# Recognition of a BrnT family toxin by a nanobody

The surface covered by this nanobody lay across several β-strands of a bacterial BrnT family toxin and extended onto the neighboring loops. It offered backbone groups for hydrogen bonding and a mixture of aromatic, aliphatic and charged side chains. All structures and effects on binding described here were predicted by computation, and none was measured experimentally.

Target sequence: MKIECNPAKDKINQKKHGISLAAAAGMDWSRATIIQDERYDYGEDRYWVVDYIDNGKRLYILACTMQGQIIRAISLRKANKREVKRYGKQD

Starting nanobody sequence: QVQLVESGGGSVQAGGSLRLSCAASGSLSSNYAVGWFRQAPGKEREGVAALLVRSGFTYYADSVKGRFTVSLDNAKNTVYLQMNSLKPEDTALYYCAAQDLNKFQMFDPDDYDYWGQGTQVTVSA

Modelled complex:
């Protein structure tokens, strides 16, 4: 599995959200919650992936496409309070 | 709405290969995810491989990565698990499972609605 990102989108994500799209590689994809994004006809299959990064305590939301073994990251941000309540896990 | 039947299990010596089949009766719509799970005696059921039908995205457990390949034949409505370089640790009852939910965890059995009966794979040293 490989994570790819457009450098221009990564710059925008860092400016807007304070985190590089490359950080999505720190998600645990075996446990992550995957949500198909059907809000619009994007002309491609889009997903939201919800998980913690690098075994941290902060939940993140990744918008991406998935095909073959390639994940193309579009945006990455911290989950808001409602998303943490809905998707957060406590051990 | 979908019934799954696994086949292709059996006994093989370590280093050997097997191909499991998961035939679906009914349509595997493009929104489906298909997962292969396995359960060894005394252990929890664990995810092995997953495939998203529409996108063709595949994901593998670390323990099988590089040895197992999941694929889909749309014309036959059948998902395959090619298992190469088999080890005694791969001995388990293998299940095919499907879900048509918009939200899921790929290796969480509780997120899969449709299950096959299982097919036994035994790998001898």
């Amino acid at each position: 599995m490989k994570i790819e990102c457009n450098p221009a989108k990564d710059k925008i994500n860092q400016k807007k959200h304070g985190i590089s799209l490359a950080a999505a590689a720190g998600m645990d994809w075996s446990r992550a919650t995957i949500i198909q994004d059907e809000r619009y006809d994007y002309g491609e299959d889009r997903y939201w992936v919800v998980d913690y990064i690098d075994n941290g305590k902060r939940l993140y939301i990744l918008a991406c496409t998935m095909q073959g073994q390639i994940i193309r990251a579009i945006s990455l941000r911290k989950a808001n309070k409602r998303e943490v309540k809905r998707y957060g896990k406590q051990d | 709405q979908v019934q799954l039947v696994e086949s292709g299990g059996g006994s093989v010596q370590a280093g050997g290969s097997l191909r499991l089949s998961c035939a679906a009766s009914g349509s595997l719509s493009s929104n489906y995810a298909v997962g292969w799970f396995r359960q060894a005696p005394g252990k929890e059921r664990e995810g092995v491989a997953a495939l998203l039908v529409r996108s063709g995205f595949t994901y593998y457990a670390d323990s099988v990565k590089g040895r197992f390949t999941v694929s889909l034949d749309n014309a036959k409505n059948t998902v395959y698990l090619q298992m190469n370089s088999l080890k005694p640790e791969d001995t388990a009852l293998y299940y095919c499972a499907a879900q048509d939910l918009n939200k899921f965890q790929m290796f969480d059995p509780d997120d899969y609605d449709y299950w096959g009966q299982g097919t036994q794979v035994t790998v001898s040293a």

Residues were numbered sequentially along each chain, without an antibody numbering scheme. The starting binder met the toxin through two of its complementarity-determining regions, CDR2 and CDR3. At each step, a script introduced mutations into the best design so far, called the reference, and the variant was compared with it.

## CDR2, CDR3 and the toxin's strands

The first step, S55E/N102K, was predicted to be advantageous. Binder Ser55 had hydrogen-bonded to the backbone of target Met66, whereas Glu55 rested against both Met66 and Tyr47. Binder Lys102 kept the asparagine's backbone hydrogen bond with target Gln36 and added a salt bridge to Glu38. Either the packing or the charge pairing could have supplied the gain, and both mutations entered the reference.

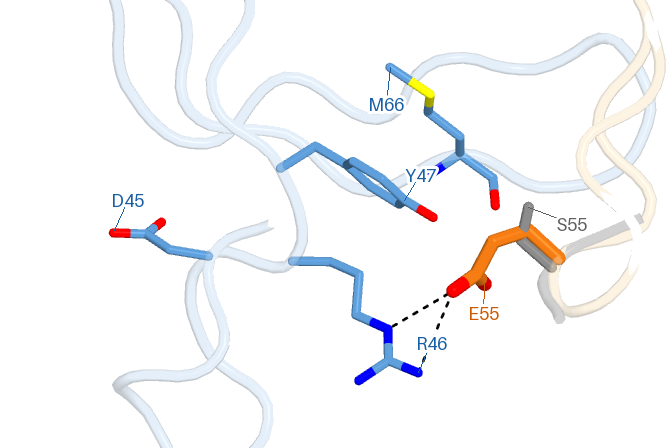
S55E beside target Asp45, Tyr47 and Met66, with the old side chain in gray, the new one in orange and target residues in blue. Throughout, dashed lines are the polar contacts of just the one model drawn; the description keeps to bonds found in a majority of the models.

F104L/F107W made the nanobody far less likely to bind, by the model, and was discarded. Binder Leu104 retained the backbone hydrogen bond with target Ile34 but lost the packing that phenylalanine had provided there. Binder Trp107 still touched target Ser30, and binder Leu101 gained contact with target Tyr47. Poorer packing on Ile34 was a plausible cause, although the bulkier ring at 107 could not be excluded.

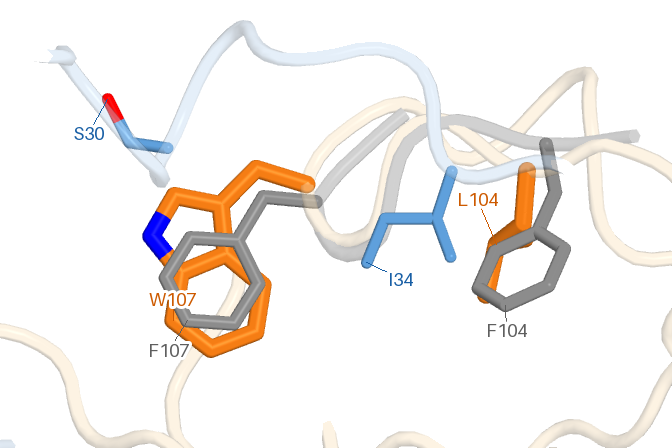
F104L/F107W with target Ser30 and Ile34.

With N31D/L52S/R54H/F104N, binding was predicted to be much weaker, and the reference stood. The variant could not be placed reliably on the toxin. Binder Asn31 and Arg54 had made little or no contact, while Leu52 and Phe104 had lain against target Tyr47 and Ile34, respectively. Exchanging those hydrophobic side chains for smaller polar ones seemed the likelier source of harm.

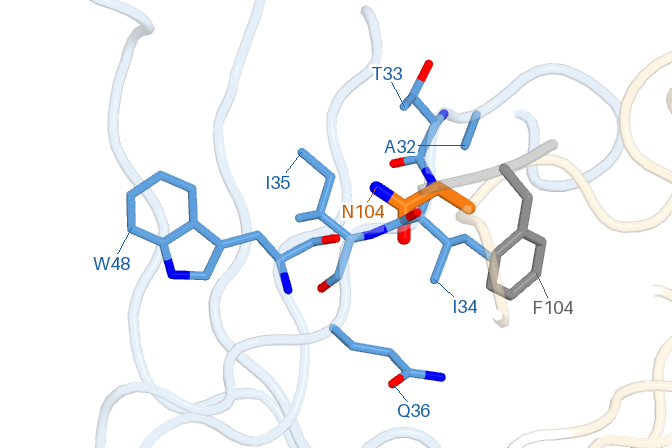
F104N, laid onto the reference pose, near target Thr33, Ile34, Ile35 and Gln36.

F57Y/T58N/F104M/M106E was predicted to be severely damaging and was dropped. No dependable binding geometry emerged. In the reference, binder Phe57 sat among target Met1, Trp29, Met66 and Ile71, and binder Met106 lay against target Trp29 and Ile34. A hydroxyl or carboxylate may have been costly to bury on these nonpolar surfaces, but the mutations at 58 and 104 also altered residues that paired with the toxin's backbone.

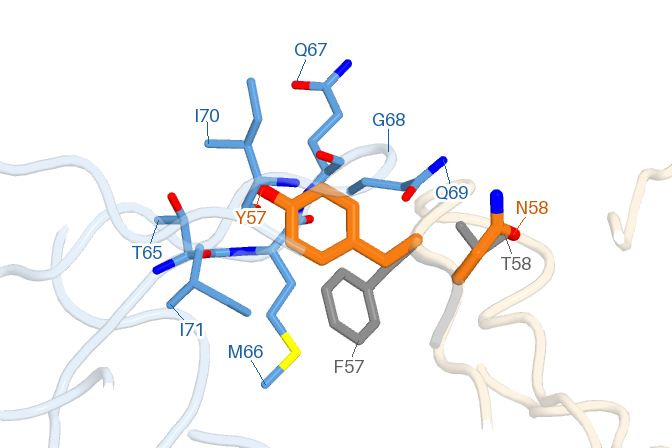
F57Y/T58N, superimposed on the reference pose, with target Met66, Gly68, Gln69 and Ile71.

The L52F variant was predicted to bind more tightly and became the reference. Leucine had contacted target Tyr47, and the larger phenylalanine reached Met66 as well. Aromatic rings pack well against methionine, and this broader contact apparently outweighed the loss of packing between binder Met106 and target Ile34.

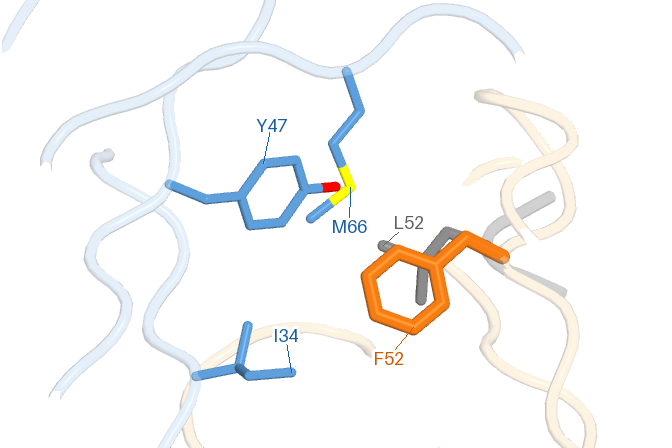
L52F among target Ile34, Tyr47 and Met66.

## CDR3 beside target Thr33 and Ile35

Q105R was predicted to be tolerated, with no clear gain, and was not retained. Glutamine had only grazed the toxin, whereas arginine lay along target Thr33 and hydrogen-bonded to it. Binder Met106 regained target Ile34, but binder Tyr59 lost its hydrogen bond to the backbone of target Trp29, so gains and losses may have cancelled.

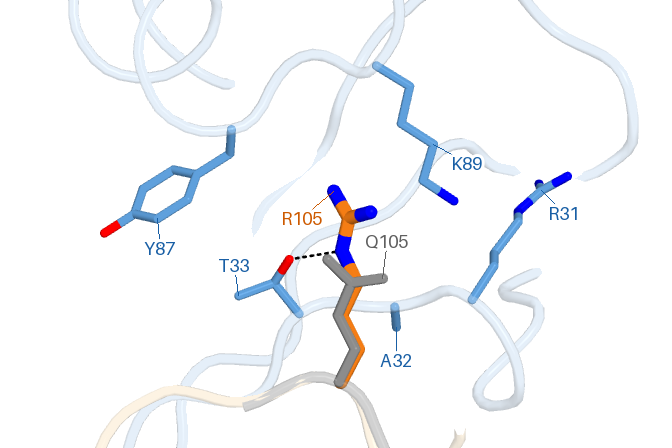
Q105R near target Arg31, Ala32, Thr33 and Lys89.

K103R left predicted binding essentially unchanged, and lysine stayed. Binder Lys103 had packed against target Thr33 and Ile35; arginine touched Ile35 and Tyr87 instead, and binder Met106 again reached target Ile34. The arginine also brought its positive charge close to target Arg86, a repulsion that may have offset any benefit.

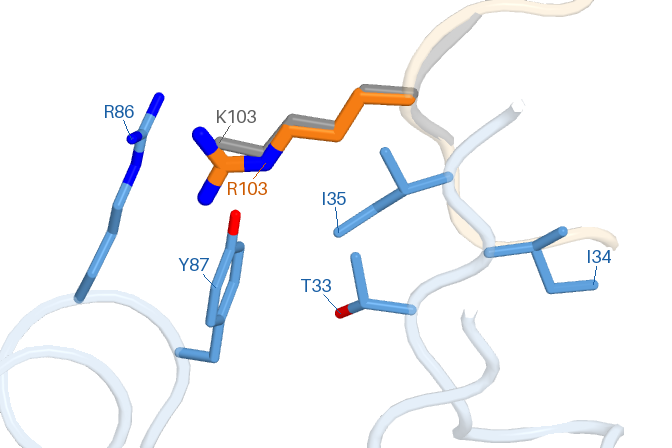
K103R with target Thr33, Ile35, Arg86 and Tyr87.

At the same position, K103L was predicted to weaken binding and was set aside. Leucine contacted target Thr33 and Ile35 just as lysine had, so the contacts did not explain the decline.

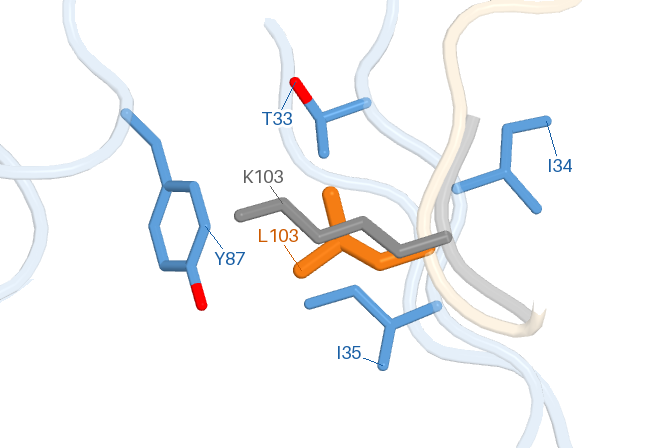
K103L beside target Thr33, Ile35 and Tyr87.

## The target loops bearing Ser30 and Asp45

By the model, the R54K/F107Q variant was far less likely to bind, and it was rejected. Binder Arg54 had formed a salt bridge with target Asp45, and binder Phe107 had covered target Ser30. The variant's position was too uncertain to reveal new contacts. Because lysine preserved the charge at 54, suspicion fell mainly on the loss of the ring at 107.

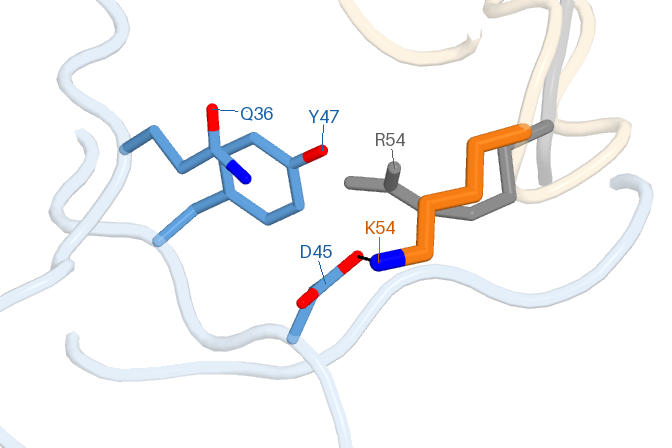
R54K near target Gln36, Asp45 and Tyr47.

E55L/Y59R/F104W/F107Y was predicted to be highly damaging, leaving the reference in place. Again there was no reliable complex to inspect. Leucine could not reproduce the hydrogen bond from the side chain of binder Glu55 to target Tyr47, and Y59R removed a ring that had lain across target Met1, Trp29 and Ser30. These losses could not be separated from the effects of larger aromatics at 104 and 107.

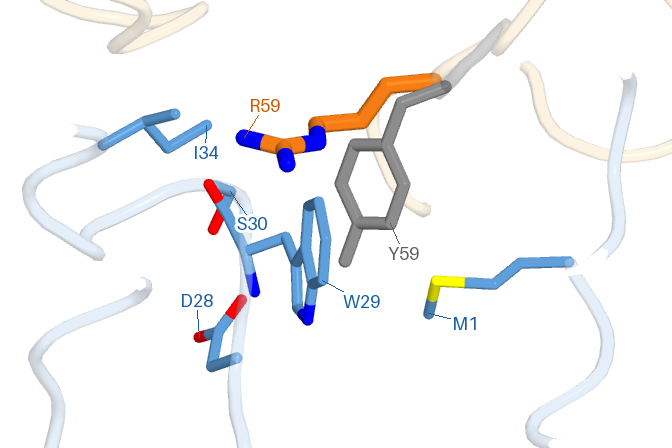
Y59R, placed on the reference pose, with target Met1, Asp28, Trp29 and Ser30.

The M106V variant was predicted to bind more weakly and was not kept. Methionine had reached target Trp29, whereas the shorter, branched valine touched Ile34 instead. Binder Tyr59 gained a hydrogen bond to target Asp28, but binder Glu55 lost its backbone pairing with target Gly68. The result suggested that position 106 benefited from a side chain long enough to meet the tryptophan.

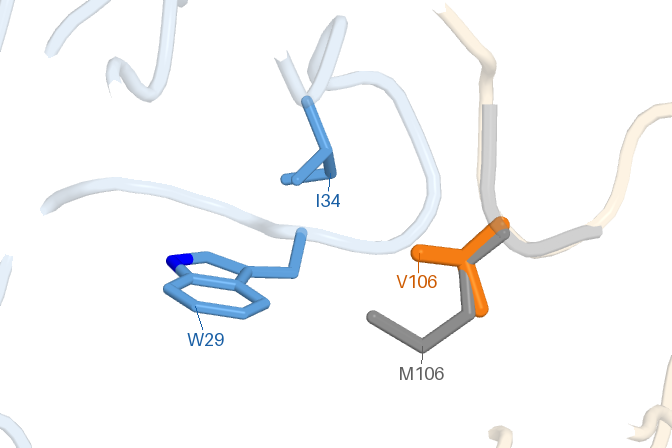
M106V with target Trp29 and Ile34.

F107N alone made binding far less likely, by the model, and phenylalanine was retained. Its only steady partner had been target Ser30, yet with asparagine the nanobody had no well-defined placement. So modest a contact did not fully explain the effect; the ring may also have supported the conformation of CDR3.

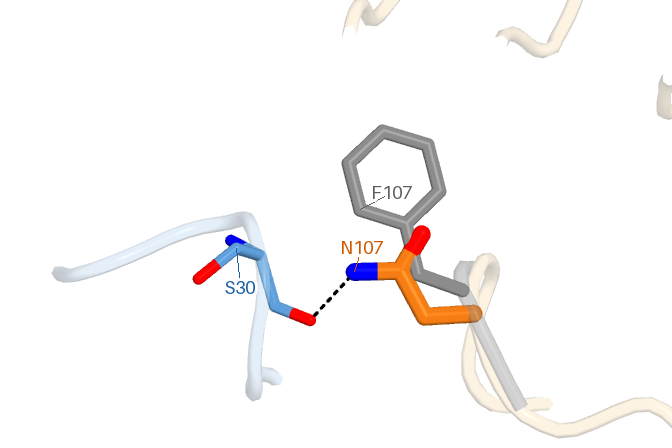
F107N beside target Ser30.

## CDR1 together with CDR3

Y32L/Q105R was predicted to be roughly neutral, and the reference was unchanged. Neither tyrosine nor leucine at binder position 32, in CDR1, made steady contact with the toxin. Binder Arg105 settled against target Thr33, accompanied by the same exchange as before: binder Met106 gained target Ile34, and binder Tyr59 lost its bond to the backbone of target Trp29.

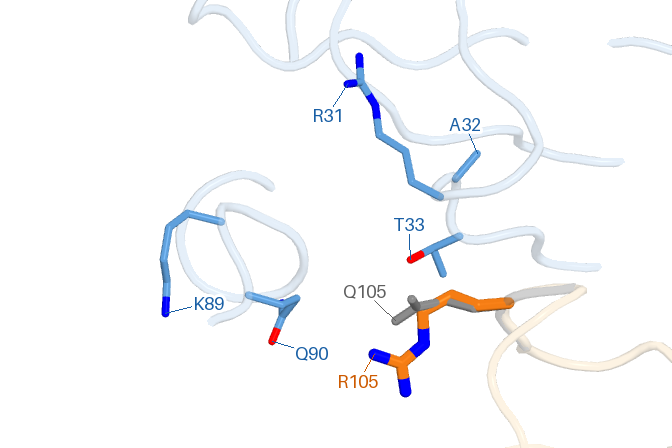
Q105R with target Arg31, Thr33, Lys89 and Gln90.

Y32L/K103E/Q105R/M106L was predicted to tighten binding, and all four mutations were carried forward. Binder Glu103 kept lysine's contact with target Ile35, formed a salt bridge with Arg86 and hydrogen-bonded to Tyr87. Binder Leu32 now reached target Gln36 and Tyr47, while binder Arg105 and Leu106 met target Thr33 and Trp29, respectively. Elsewhere, binder Phe52 gained target Trp29 and binder Tyr59 bonded to target Asp28, although binder Glu55 lost its backbone pairing with target Gly68.

Since Y32L/Q105R had been neutral, the charge reversal opposite target Arg86 was an attractive explanation. It was never tested alone, however, and M106L or the combination could have contributed.

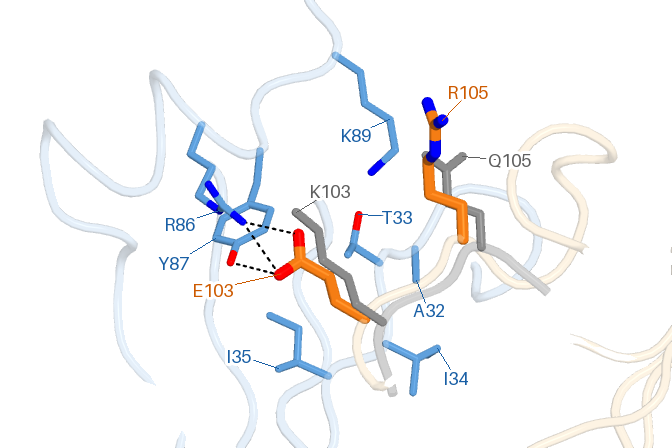
K103E/Q105R with target Thr33, Ile35, Arg86 and Tyr87.

## The surface around target Trp29 and Met66

F52Y was predicted to be strongly damaging and was rejected. Binder Phe52 had by now touched target Trp29, Ile34, Tyr47 and Met66, but tyrosine kept only Tyr47 and Met66. Binder Leu32 lost its target contacts, binder Thr58 moved its backbone hydrogen bond from target Gln69 to Gly68, and binder Tyr59 gained target Met1. The added hydroxyl probably fitted poorly in this largely nonpolar site and shifted the surrounding loops.

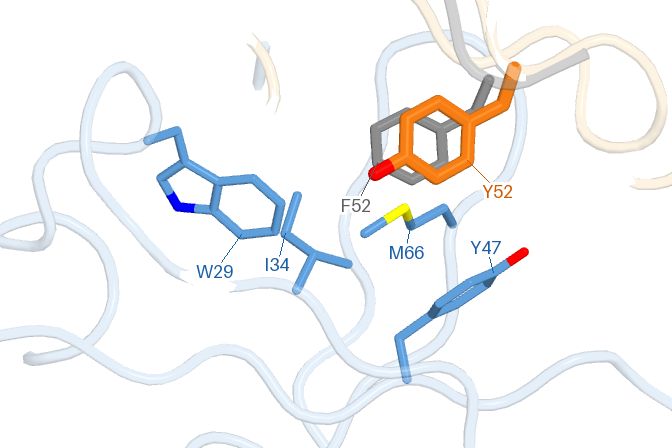
F52Y among target Trp29, Ile34, Tyr47 and Met66.

After F57P/L106D, the nanobody was predicted to bind far more weakly, so neither mutation was adopted. The model found no convincing arrangement for the complex. Proline removed the ring that had contacted target Met1, Trp29, Met66, Gln69 and Ile71, while aspartate put a charge where leucine had met Trp29. Either could have disrupted the hydrophobic packing.

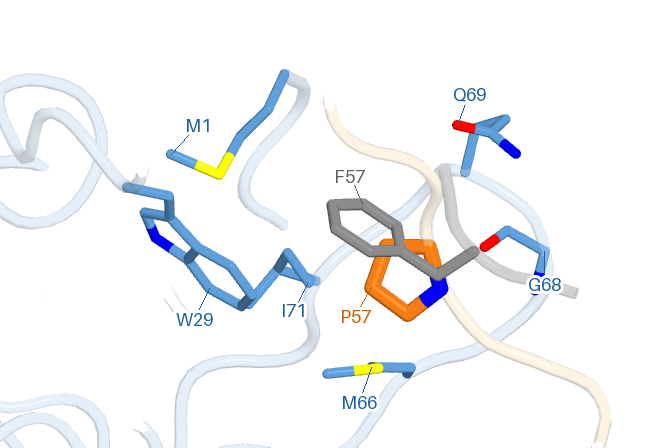
F57P, overlaid on the reference pose, with target Met1, Trp29, Met66 and Ile71.

The model judged R54N/F57L/Y59W/F107M much less likely to bind, and the reference held. Binder Asn54 lost the salt bridge to target Asp45, and binder Trp59 lacked the tyrosine's hydrogen bonds to target Asp28 and the Trp29 backbone. Binder Leu57 and Met107 kept their predecessors' partners. Binder Phe52 lost target Tyr47, while binder Glu55 regained its bond with target Gly68. The missing polar interactions may have mattered, though touching the same residues did not guarantee an equally close fit at 57 or 107.

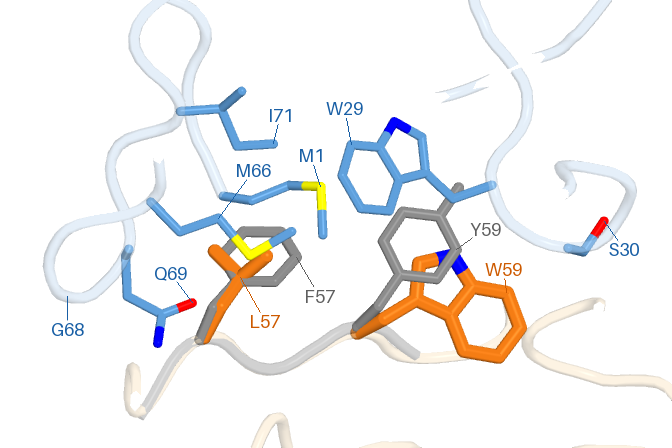
F57L/Y59W with target Met1, Trp29, Ser30, Met66 and Ile71.

## Contacts at target Gln36 and Glu38

L32Y/K102R was predicted to weaken binding and was not adopted. Binder Arg102 preserved both the backbone bond with target Gln36 and the salt bridge with Glu38. The restored binder Tyr32 lacked leucine's contacts with target Gln36 and Tyr47. Binder Arg105 and Leu106 also lost target Thr33 and Trp29, respectively, although binder Arg54 added packing against target Asp45. The loss of packing seemed a likelier cause than any change in charge pairing, but neither mutation was isolated.

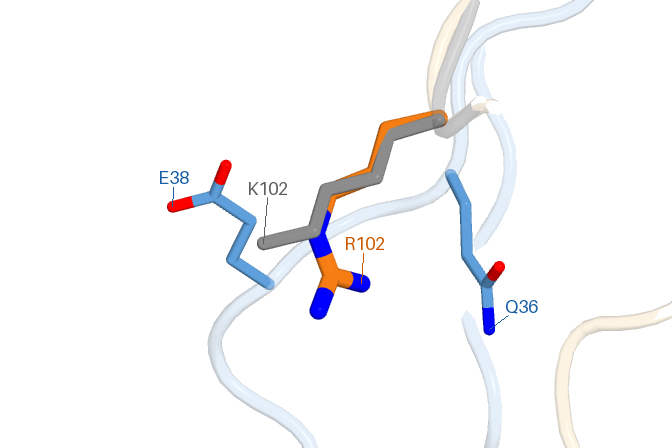
K102R beside target Gln36 and Glu38.

## The interface as a whole

The best design carried Y32L/L52F/S55E/N102K/K103E/Q105R/M106L. By the model, it was far more likely to bind than the starting nanobody, and its interface was predicted with confidence.

Final nanobody sequence: QVQLVESGGGSVQAGGSLRLSCAASGSLSSNLAVGWFRQAPGKEREGVAALFVREGFTYYADSVKGRFTVSLDNAKNTVYLQMNSLKPEDTALYYCAAQDLKEFRLFDPDDYDYWGQGTQVTVSA

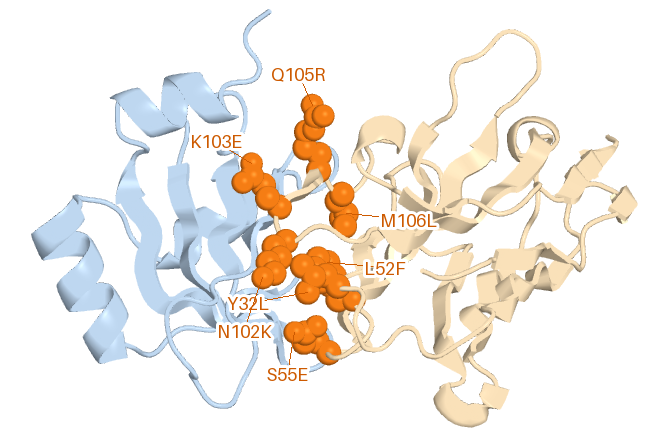
The final complex, with the target in pale blue, the binder in pale orange and side chains that differ from the start as orange spheres.

The predictions favored a hydrophobic center built on binder Phe52 and Phe57, which together covered target Trp29, Ile34, Tyr47, Met66 and Ile71. In CDR3 they favored phenylalanine at 104 against target Ile34, leucine or methionine at 106 against target Trp29, and phenylalanine at 107 over target Ser30. Backbone hydrogen bonds from binder positions 102 and 104 aligned this loop with the toxin's strand.

Around that center, the preferred design paired opposite charges: binder Arg54, Lys102 and Glu103 faced target Asp45, Glu38 and Arg86, respectively. Binder Glu55 and Tyr59 supplied hydrogen bonds and Leu32 added packing, although the evidence for these surrounding choices came mostly from combined mutations. Binder position 105 accepted either glutamine or arginine.

The clearest things to avoid, according to the predictions, were tyrosine at binder position 52, asparagine at 107 and, less severely, leucine at 103 or valine at 106. Combinations that replaced Phe57 or Phe104, or placed an acidic side chain at 106, were also consistently disfavored.